# Fitting a nanobody to a basic patch on a SixA-family phosphatase

The surface covered by this nanobody was made mostly of loops, with a few helix residues around them. It held a pocket of arginines and histidines, an exposed tryptophan, and a rim bearing further positive charges. The target was a SixA phosphatase family protein from Neomegalonema. Every structure and binding outcome described here was calculated, and none was measured.

Target sequence: MRRLLLMRHAKSAWPPGVEDAERGLEPRGRAAAAAIGAWLRAQGERPDAALISTARRTRETWDLTARGLFPDSEPPKPRFLERLYLASPEEILAVLREEAPPESRSLLTLGHNDGLQSFAEALCGGRAENPADARGFEKFPTGALALYEIPGDWADLTLGAARLTGYVQPRDLL

Starting nanobody: QVQLVETGGGLVQPGGSLRLSCTASGFNFSLEDLTWYRQAPGKQRELVAVILDDEDTINYTDSVRGRFTISRDNTKNMVYLQMNSLKPEDTAVYYCNVDDSLSWGQGTQVTVSS

Backbone model:
Amino acid sequence: MRRLLLMRHAKSAWPPGVEDAERGLEPRGRAAAAAIGAWLRAQGERPDAALISTARRTRETWDLTARGLFPDSEPPKPRFLERLYLASPEEILAVLREEAPPESRSLLTLGHNDGLQSFAEALCGGRAENPADARGFEKFPTGALALYEIPGDWADLTLGAARLTGYVQPRDLL
Amino acid sequence: QVQLVETGGGLVQPGGSLRLSCTASGFNFSLEDLTWYRQAPGKQRELVAVILDDEDTINYTDSVRGRFTISRDNTKNMVYLQMNSLKPEDTAVYYCNVDDSLSWGQGTQVTVSS
Repeated sequence: MRRLLLMRHAKSAWPPGVEDAERGLEPRGRAAAAAIGAWLRAQGERPDAALISTARRTRETWDLTARGLFPDSEPPKPRFLERLYLASPEEILAVLREEAPPESRSLLTLGHNDGLQSFAEALCGGRAENPADARGFEKFPTGALALYEIPGDWADLTLGAARLTGYVQPRDLL
Repeated sequence: QVQLVETGGGLVQPGGSLRLSCTASGFNFSLEDLTWYRQAPGKQRELVAVILDDEDTINYTDSVRGRFTISRDNTKNMVYLQMNSLKPEDTAVYYCNVDDSLSWGQGTQVTVSS
């Protein structure tokens, strides 16, 4: 059984004249990304691979979340993938099937709405054993993260196959 | 899905005023930053104004600072753009949006003509 950690980038700044892909995080977003990382560590999560959108805000989110997850060790090297930038649910699935390292047992993926919110629901067929975790199907705010158990190999991943095991958003922690 | 409906555009003389409105659905409105963009003929869409979810953090592009005011009403899921001292250079289609959304409304045309 494999794990997927599915995360939306943290709250971002809006400087005038800056391209969308180059917008970075604002201070609340930086604090939130760090808090999510520390929370994941406390849950015993240890991703061994990371697939990250190329946007600055997703790269900065990974950096801060990884510091929280791995305060005393080297995090896995992230792969930055243009295909995840503002990706549809179908593109997110294709990236996971095609780009996840076959040996990865715990993968973190960092992306954008609204494809990420749609993918989060579709991946488990809209099912949540804990009703509080279904919050991510209707709302997936910046910095939110969903956790899944994945049956079989990444290359064989299909929608409806995963089991949602958790959901957290920054305001749960701050 | 994100749905955005812009209204309030029109034809106005230089120095005039207009108030744009945007209704938004398909996301958690109170947790999202809200933006206005504009696109003049033959130009790229550009950010005009933003108001963050804290309702206090507001930013404008330099060409509209002091003339335009963005505001939001979280109880009605509405974002507004009050445009004063309008100039011919403000002629464009105006759009509202949120972070990460590729879903654009039809926009509302603002025309400032002497």

Residues were numbered sequentially along each chain, without an antibody numbering scheme. Each variant carried a single edit and was compared with the incumbent, the best design up to that point.

## CDR3 and the rim beside CDR1

The first edit, D99->E, lengthened an acidic side chain in the binder's CDR3. The aspartate had packed against the target's W14 and formed salt bridges with R23 and R57, while lying near the like-charged D20. The variant came out behind in the prediction. Glutamate kept W14 and R23 but lost R57, and the binder's D100 gave up its hydrogen bond to the backbone of target N113. With the charge unchanged, the extra methylene probably put the carboxylate out of register with the arginines.

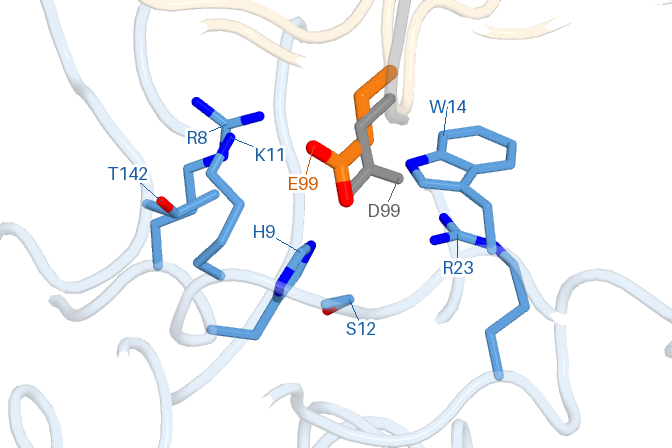
The D99->E edit near target R8, K11, W14 and R23, with the old side chain in gray, the new one in orange and target residues in blue. The close-ups each come from a single predicted structure, whose polar contacts are dashed; the description keeps to bonds found in a majority of the models.

In CDR1, L31->D replaced a leucine that had rested against the target's P141. By the model, this variant was more likely to bind, and it became the incumbent. The aspartate traded the proline contact for a salt bridge with target R171. A polar partner for that arginine was apparently worth more than a small hydrophobic contact.

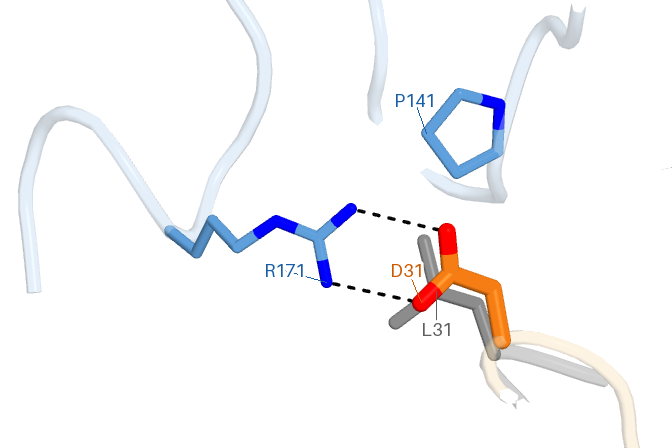
The L31->D edit with target P141 and R171.

Back in CDR3, L102->W put a large aromatic ring where leucine had packed against the target's L86. The prediction placed it far behind the incumbent. Tryptophan still touched L86, but the binder's D99 lost its salt bridge to target R57. The bulk may have displaced the loop, although the contacts alone did not explain so large a drop.

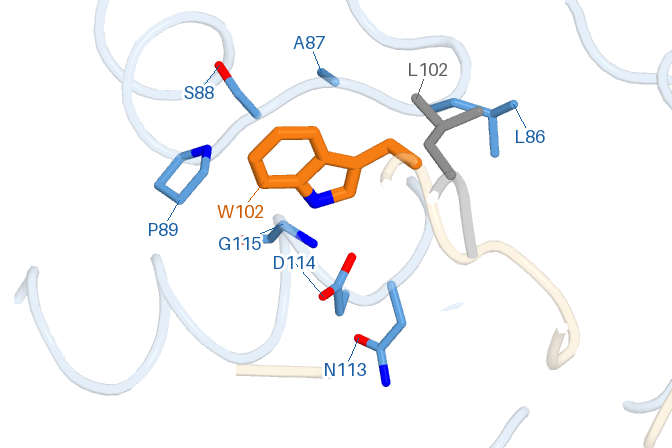
The L102->W edit beside target L86, N113 and D114.

## Around W14 and the histidine pocket

The binder's D33, in CDR1, formed a salt bridge with the target's K11 and both hydrogen-bonded to and packed against W14. The edit D33->Y left the nanobody far less likely to bind, according to the model. No reliable bound arrangement emerged, so there were no new contacts to inspect. Tyrosine removed the charge facing K11 and may also have been too large for the space beside W14.

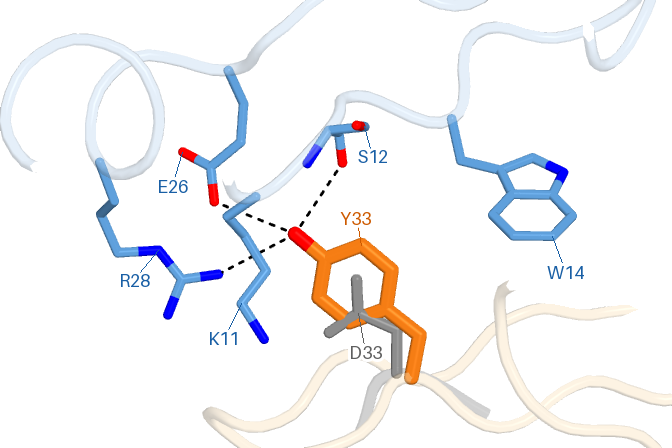
The D33->Y edit with target K11, S12, W14, E26 and R28.

D100->P changed the CDR3 residue that reached into the target's pocket. This aspartate paired with R8 and R57, hydrogen-bonded to H9, H112 and the backbone of N113, and packed against L86. The variant fell far behind in the prediction, and the model could not place it on the target with confidence. Proline offers neither a charge nor side-chain hydrogen bonds, and it restricts the backbone. Either the lost polar network or a distorted loop could have been responsible.

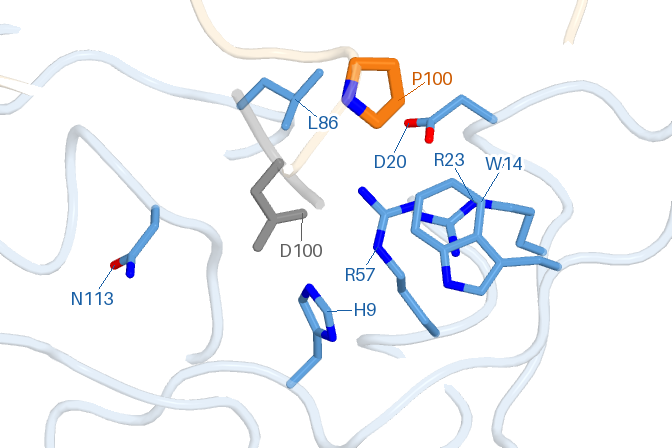
The D100->P variant laid onto the earlier design's pose, near target H9, R23, R57, L86 and N113.

In CDR2, L52->D introduced a charge where leucine had only grazed the target's W14, E26 and R28. The model judged this variant less likely to bind. The new aspartate formed a salt bridge with R28, as did the binder's D54, but it also sat close to the acidic E26. Meanwhile the binder's D99 lost target R57. Repulsion and that distant loss plausibly outweighed the gains, a reminder that a new salt bridge has to be judged together with its surroundings.

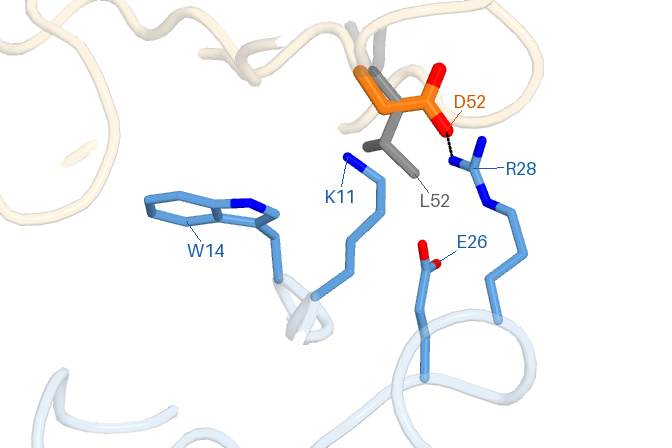
The L52->D edit with target K11, W14, E26 and R28.

D33->M offered a flexible, nonpolar side chain in place of the aspartate that engaged target K11 and W14. It came out behind the incumbent in the prediction. Methionine packed against W14 but made neither the salt bridge nor the hydrogen bond. Other contacts shifted too: the binder's D100 gained target R23, while its D99 lost W14 and R57. Packing alone seemed a poor substitute for the polar interactions at position 33.

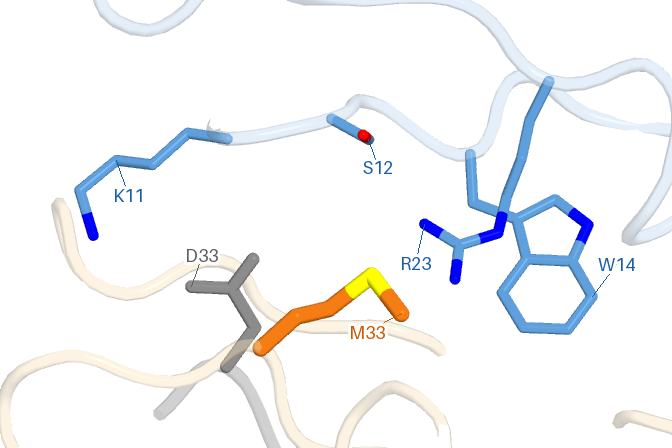
The D33->M edit with target K11, S12, W14 and R23.

D33->G removed that same side chain altogether, and with it the carboxylate facing K11 and W14. By the model, the result was less likely to bind. Glycine hardly reached W14. The binder's L52 now packed on that tryptophan and its D54 paired with target R28, but its N59 lost a hydrogen bond to the W14 backbone. Since large, flexible and minimal replacements had all trailed, the aspartate's own chemistry was the likeliest requirement.

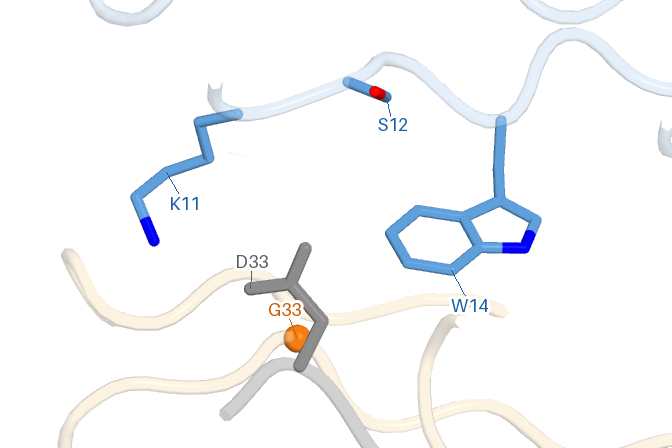
The D33->G edit with target K11, S12 and W14.

## CDR1 and its CDR2 neighbor

The edit D31->R reversed the charge of the binder residue that paired with target R171. This variant was far less likely to bind in the model, which found no dependable way to dock it. A long, positive side chain facing another arginine would be expected to repel it, and that probably accounted for the result.

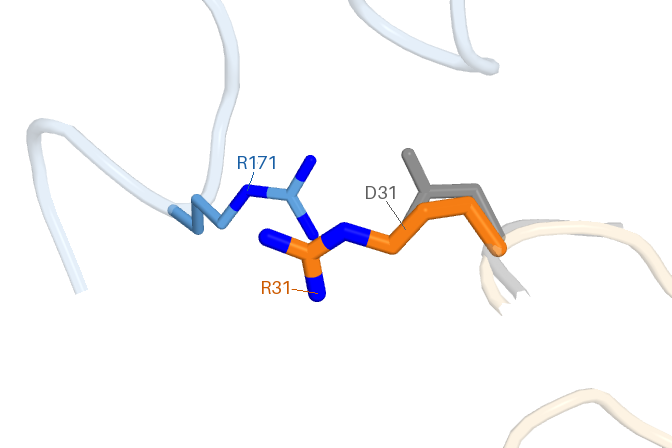
The D31->R variant laid onto the earlier design's pose, with target R171.

L52->F enlarged the CDR2 leucine that lay loosely against the target's W14, E26 and R28. The incumbent stayed ahead in the prediction. Phenylalanine did pack against K11, W14 and E26, but the binder's D33 lost its own packing on W14. The ring may have filled space at the expense of a more useful neighbor. Neither added charge nor added bulk had helped at this position.

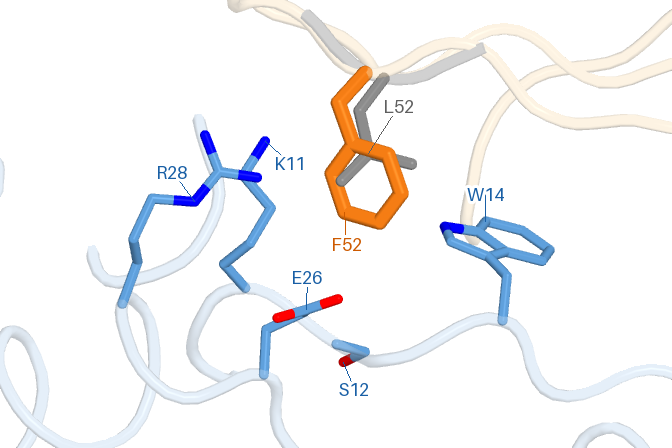
The L52->F edit with target K11, S12, W14, E26 and R28.

F27->Y added a hydroxyl to a CDR1 ring that had packed against the target's K139. The variant came out ahead in the prediction and took over as the incumbent. Tyrosine hydrogen-bonded to target N113 and packed against N113 and D114. New backbone hydrogen bonds linked binder N28 to target K139, binder D31 to K11, and binder D99 to R23. Some contacts disappeared, including that of binder L102 with target L86. The hydroxyl probably gave the ring a polar anchor, though the wider settling of the interface may also have contributed.

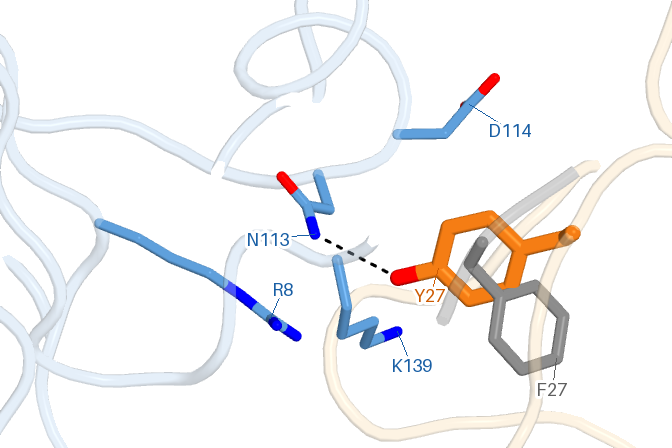
The F27->Y edit, with the old binder laid onto the new pose, near target R8, N113, D114 and K139.

D31->N kept the shape of the binder's aspartate while removing its charge. In the incumbent, that residue paired with target R171, packed against K139 and made a backbone hydrogen bond to K11. The prediction put the variant about level, and the incumbent was retained. Asparagine hydrogen-bonded to R171, while the binder's contacts with K139 were redistributed, E32 losing its hold and S30 gaining one. Set beside leucine and arginine, this suggested that position 31 needed a short side chain able to accept a hydrogen bond, with a full negative charge being optional.

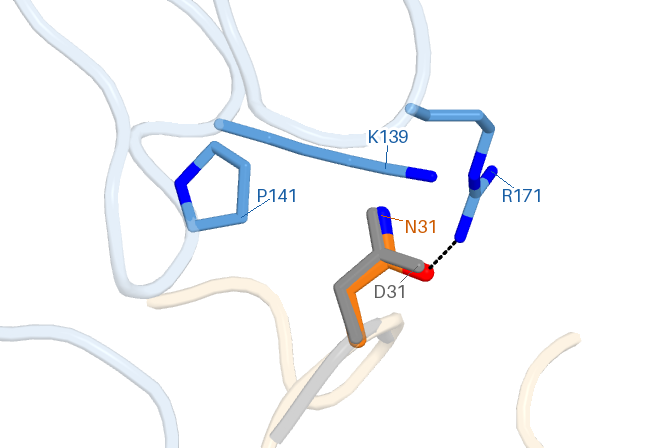
The D31->N edit with target K139, P141 and R171.

## CDR3 and the outer part of CDR2

D99->E was tried again, now in a binder carrying D31 and Y27. Here the aspartate packed on target W14, paired with R23 and R57, and made a backbone hydrogen bond to R23. Once more the variant finished behind in the prediction. Glutamate exchanged those contacts for a salt bridge with target K11, and the binder's D100 lost its hydrogen bond to H112. The same outcome in both backgrounds strengthened the inference that side-chain length mattered here.

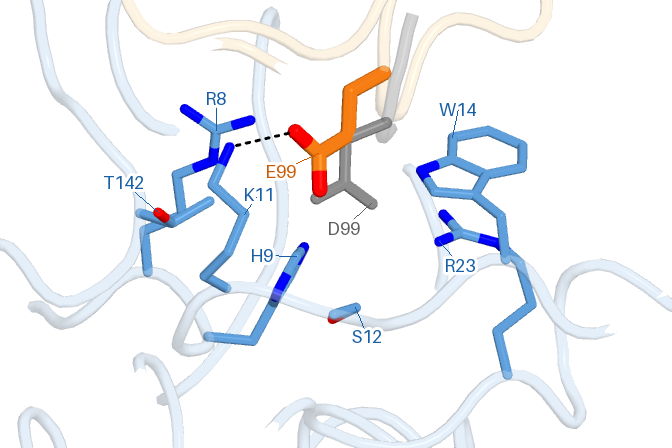
The D99->E edit near target R8, H9, K11, W14 and R23.

L102->T put a smaller, partly polar residue in place of the CDR3 leucine, which by then packed against target D114. By the model, it was about as likely to bind as the incumbent, so the edit was not kept. Threonine touched target L86 instead, and the binder's Y27 lost its packing on N113 and D114. The backbone hydrogen bond of binder D99 moved from target R23 to R8. Position 102 seemed to accept modest side chains, in contrast to the bulky tryptophan.

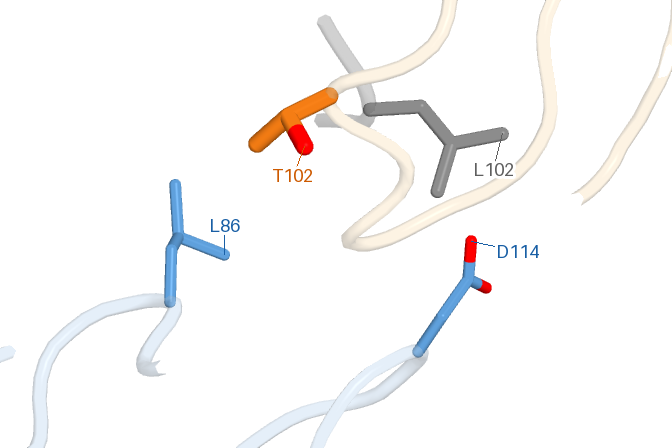
The L102->T edit with target L86 and D114.

T57->P changed a binder residue in CDR2 that had no consistent contact with the target. This variant moved ahead in the prediction and became the incumbent. Proline made no lasting contact either, but CDR1 rearranged around target K139. The binder's N28 packed against the lysine, S30 hydrogen-bonded to it and D31 formed a salt bridge, replacing the contacts from E32 and the N28 backbone hydrogen bond. Proline may have stiffened CDR2 in a useful shape, but the contacts did not establish why it helped.

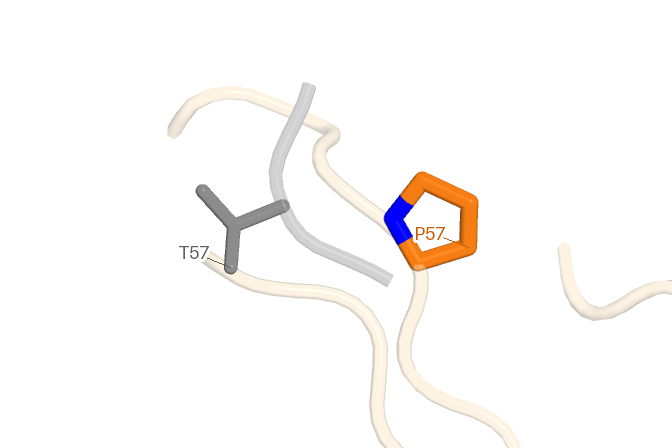
The T57->P edit, with the old binder laid onto the new pose and no target residue close enough to be drawn.

## The assembled interface

The best design combined L31->D, F27->Y and T57->P. It came out far ahead of the starting nanobody in the prediction, and its interface was modelled with confidence.

Final nanobody: QVQLVETGGGLVQPGGSLRLSCTASGYNFSDEDLTWYRQAPGKQRELVAVILDDEDPINYTDSVRGRFTISRDNTKNMVYLQMNSLKPEDTAVYYCNVDDSLSWGQGTQVTVSS

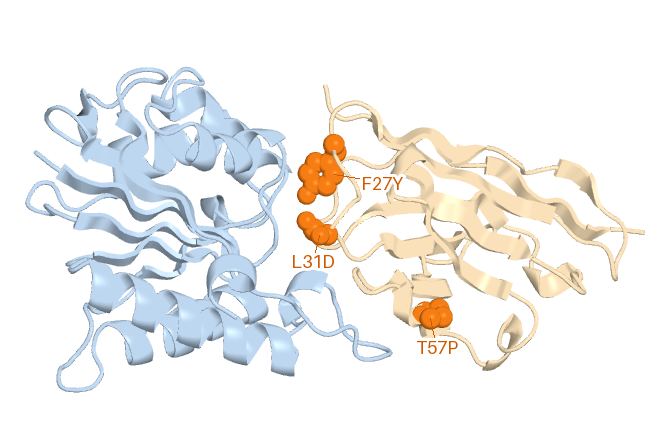
The whole final complex, with the target in pale blue, the binder in pale orange and the side chains that differ from the start as orange spheres.

## What this surface asked of a binder

The predictions favored short acidic side chains at the center. Binder D100 sat among target R8, H9, R57 and H112, binder D99 paired with R23 and R57, and binder D33 engaged K11 and W14. Every replacement tried at these positions fell behind. Around them, the binder's E32 paired with target R8, its D53 and D54 with R28, and its T35, L47, V50 and Y60 packed on W14, although none of these was tested by an edit.

At the rim, the predictions favored aspartate or asparagine at binder position 31 facing target R171, and tyrosine at 27 reaching N113 and D114. They also preferred proline at binder position 57, leucine at 52, and leucine or threonine at 102. They argued against a positive charge at 31, a longer acid at 99, an acid beside target E26, and bulky rings at binder positions 33, 52 and 102.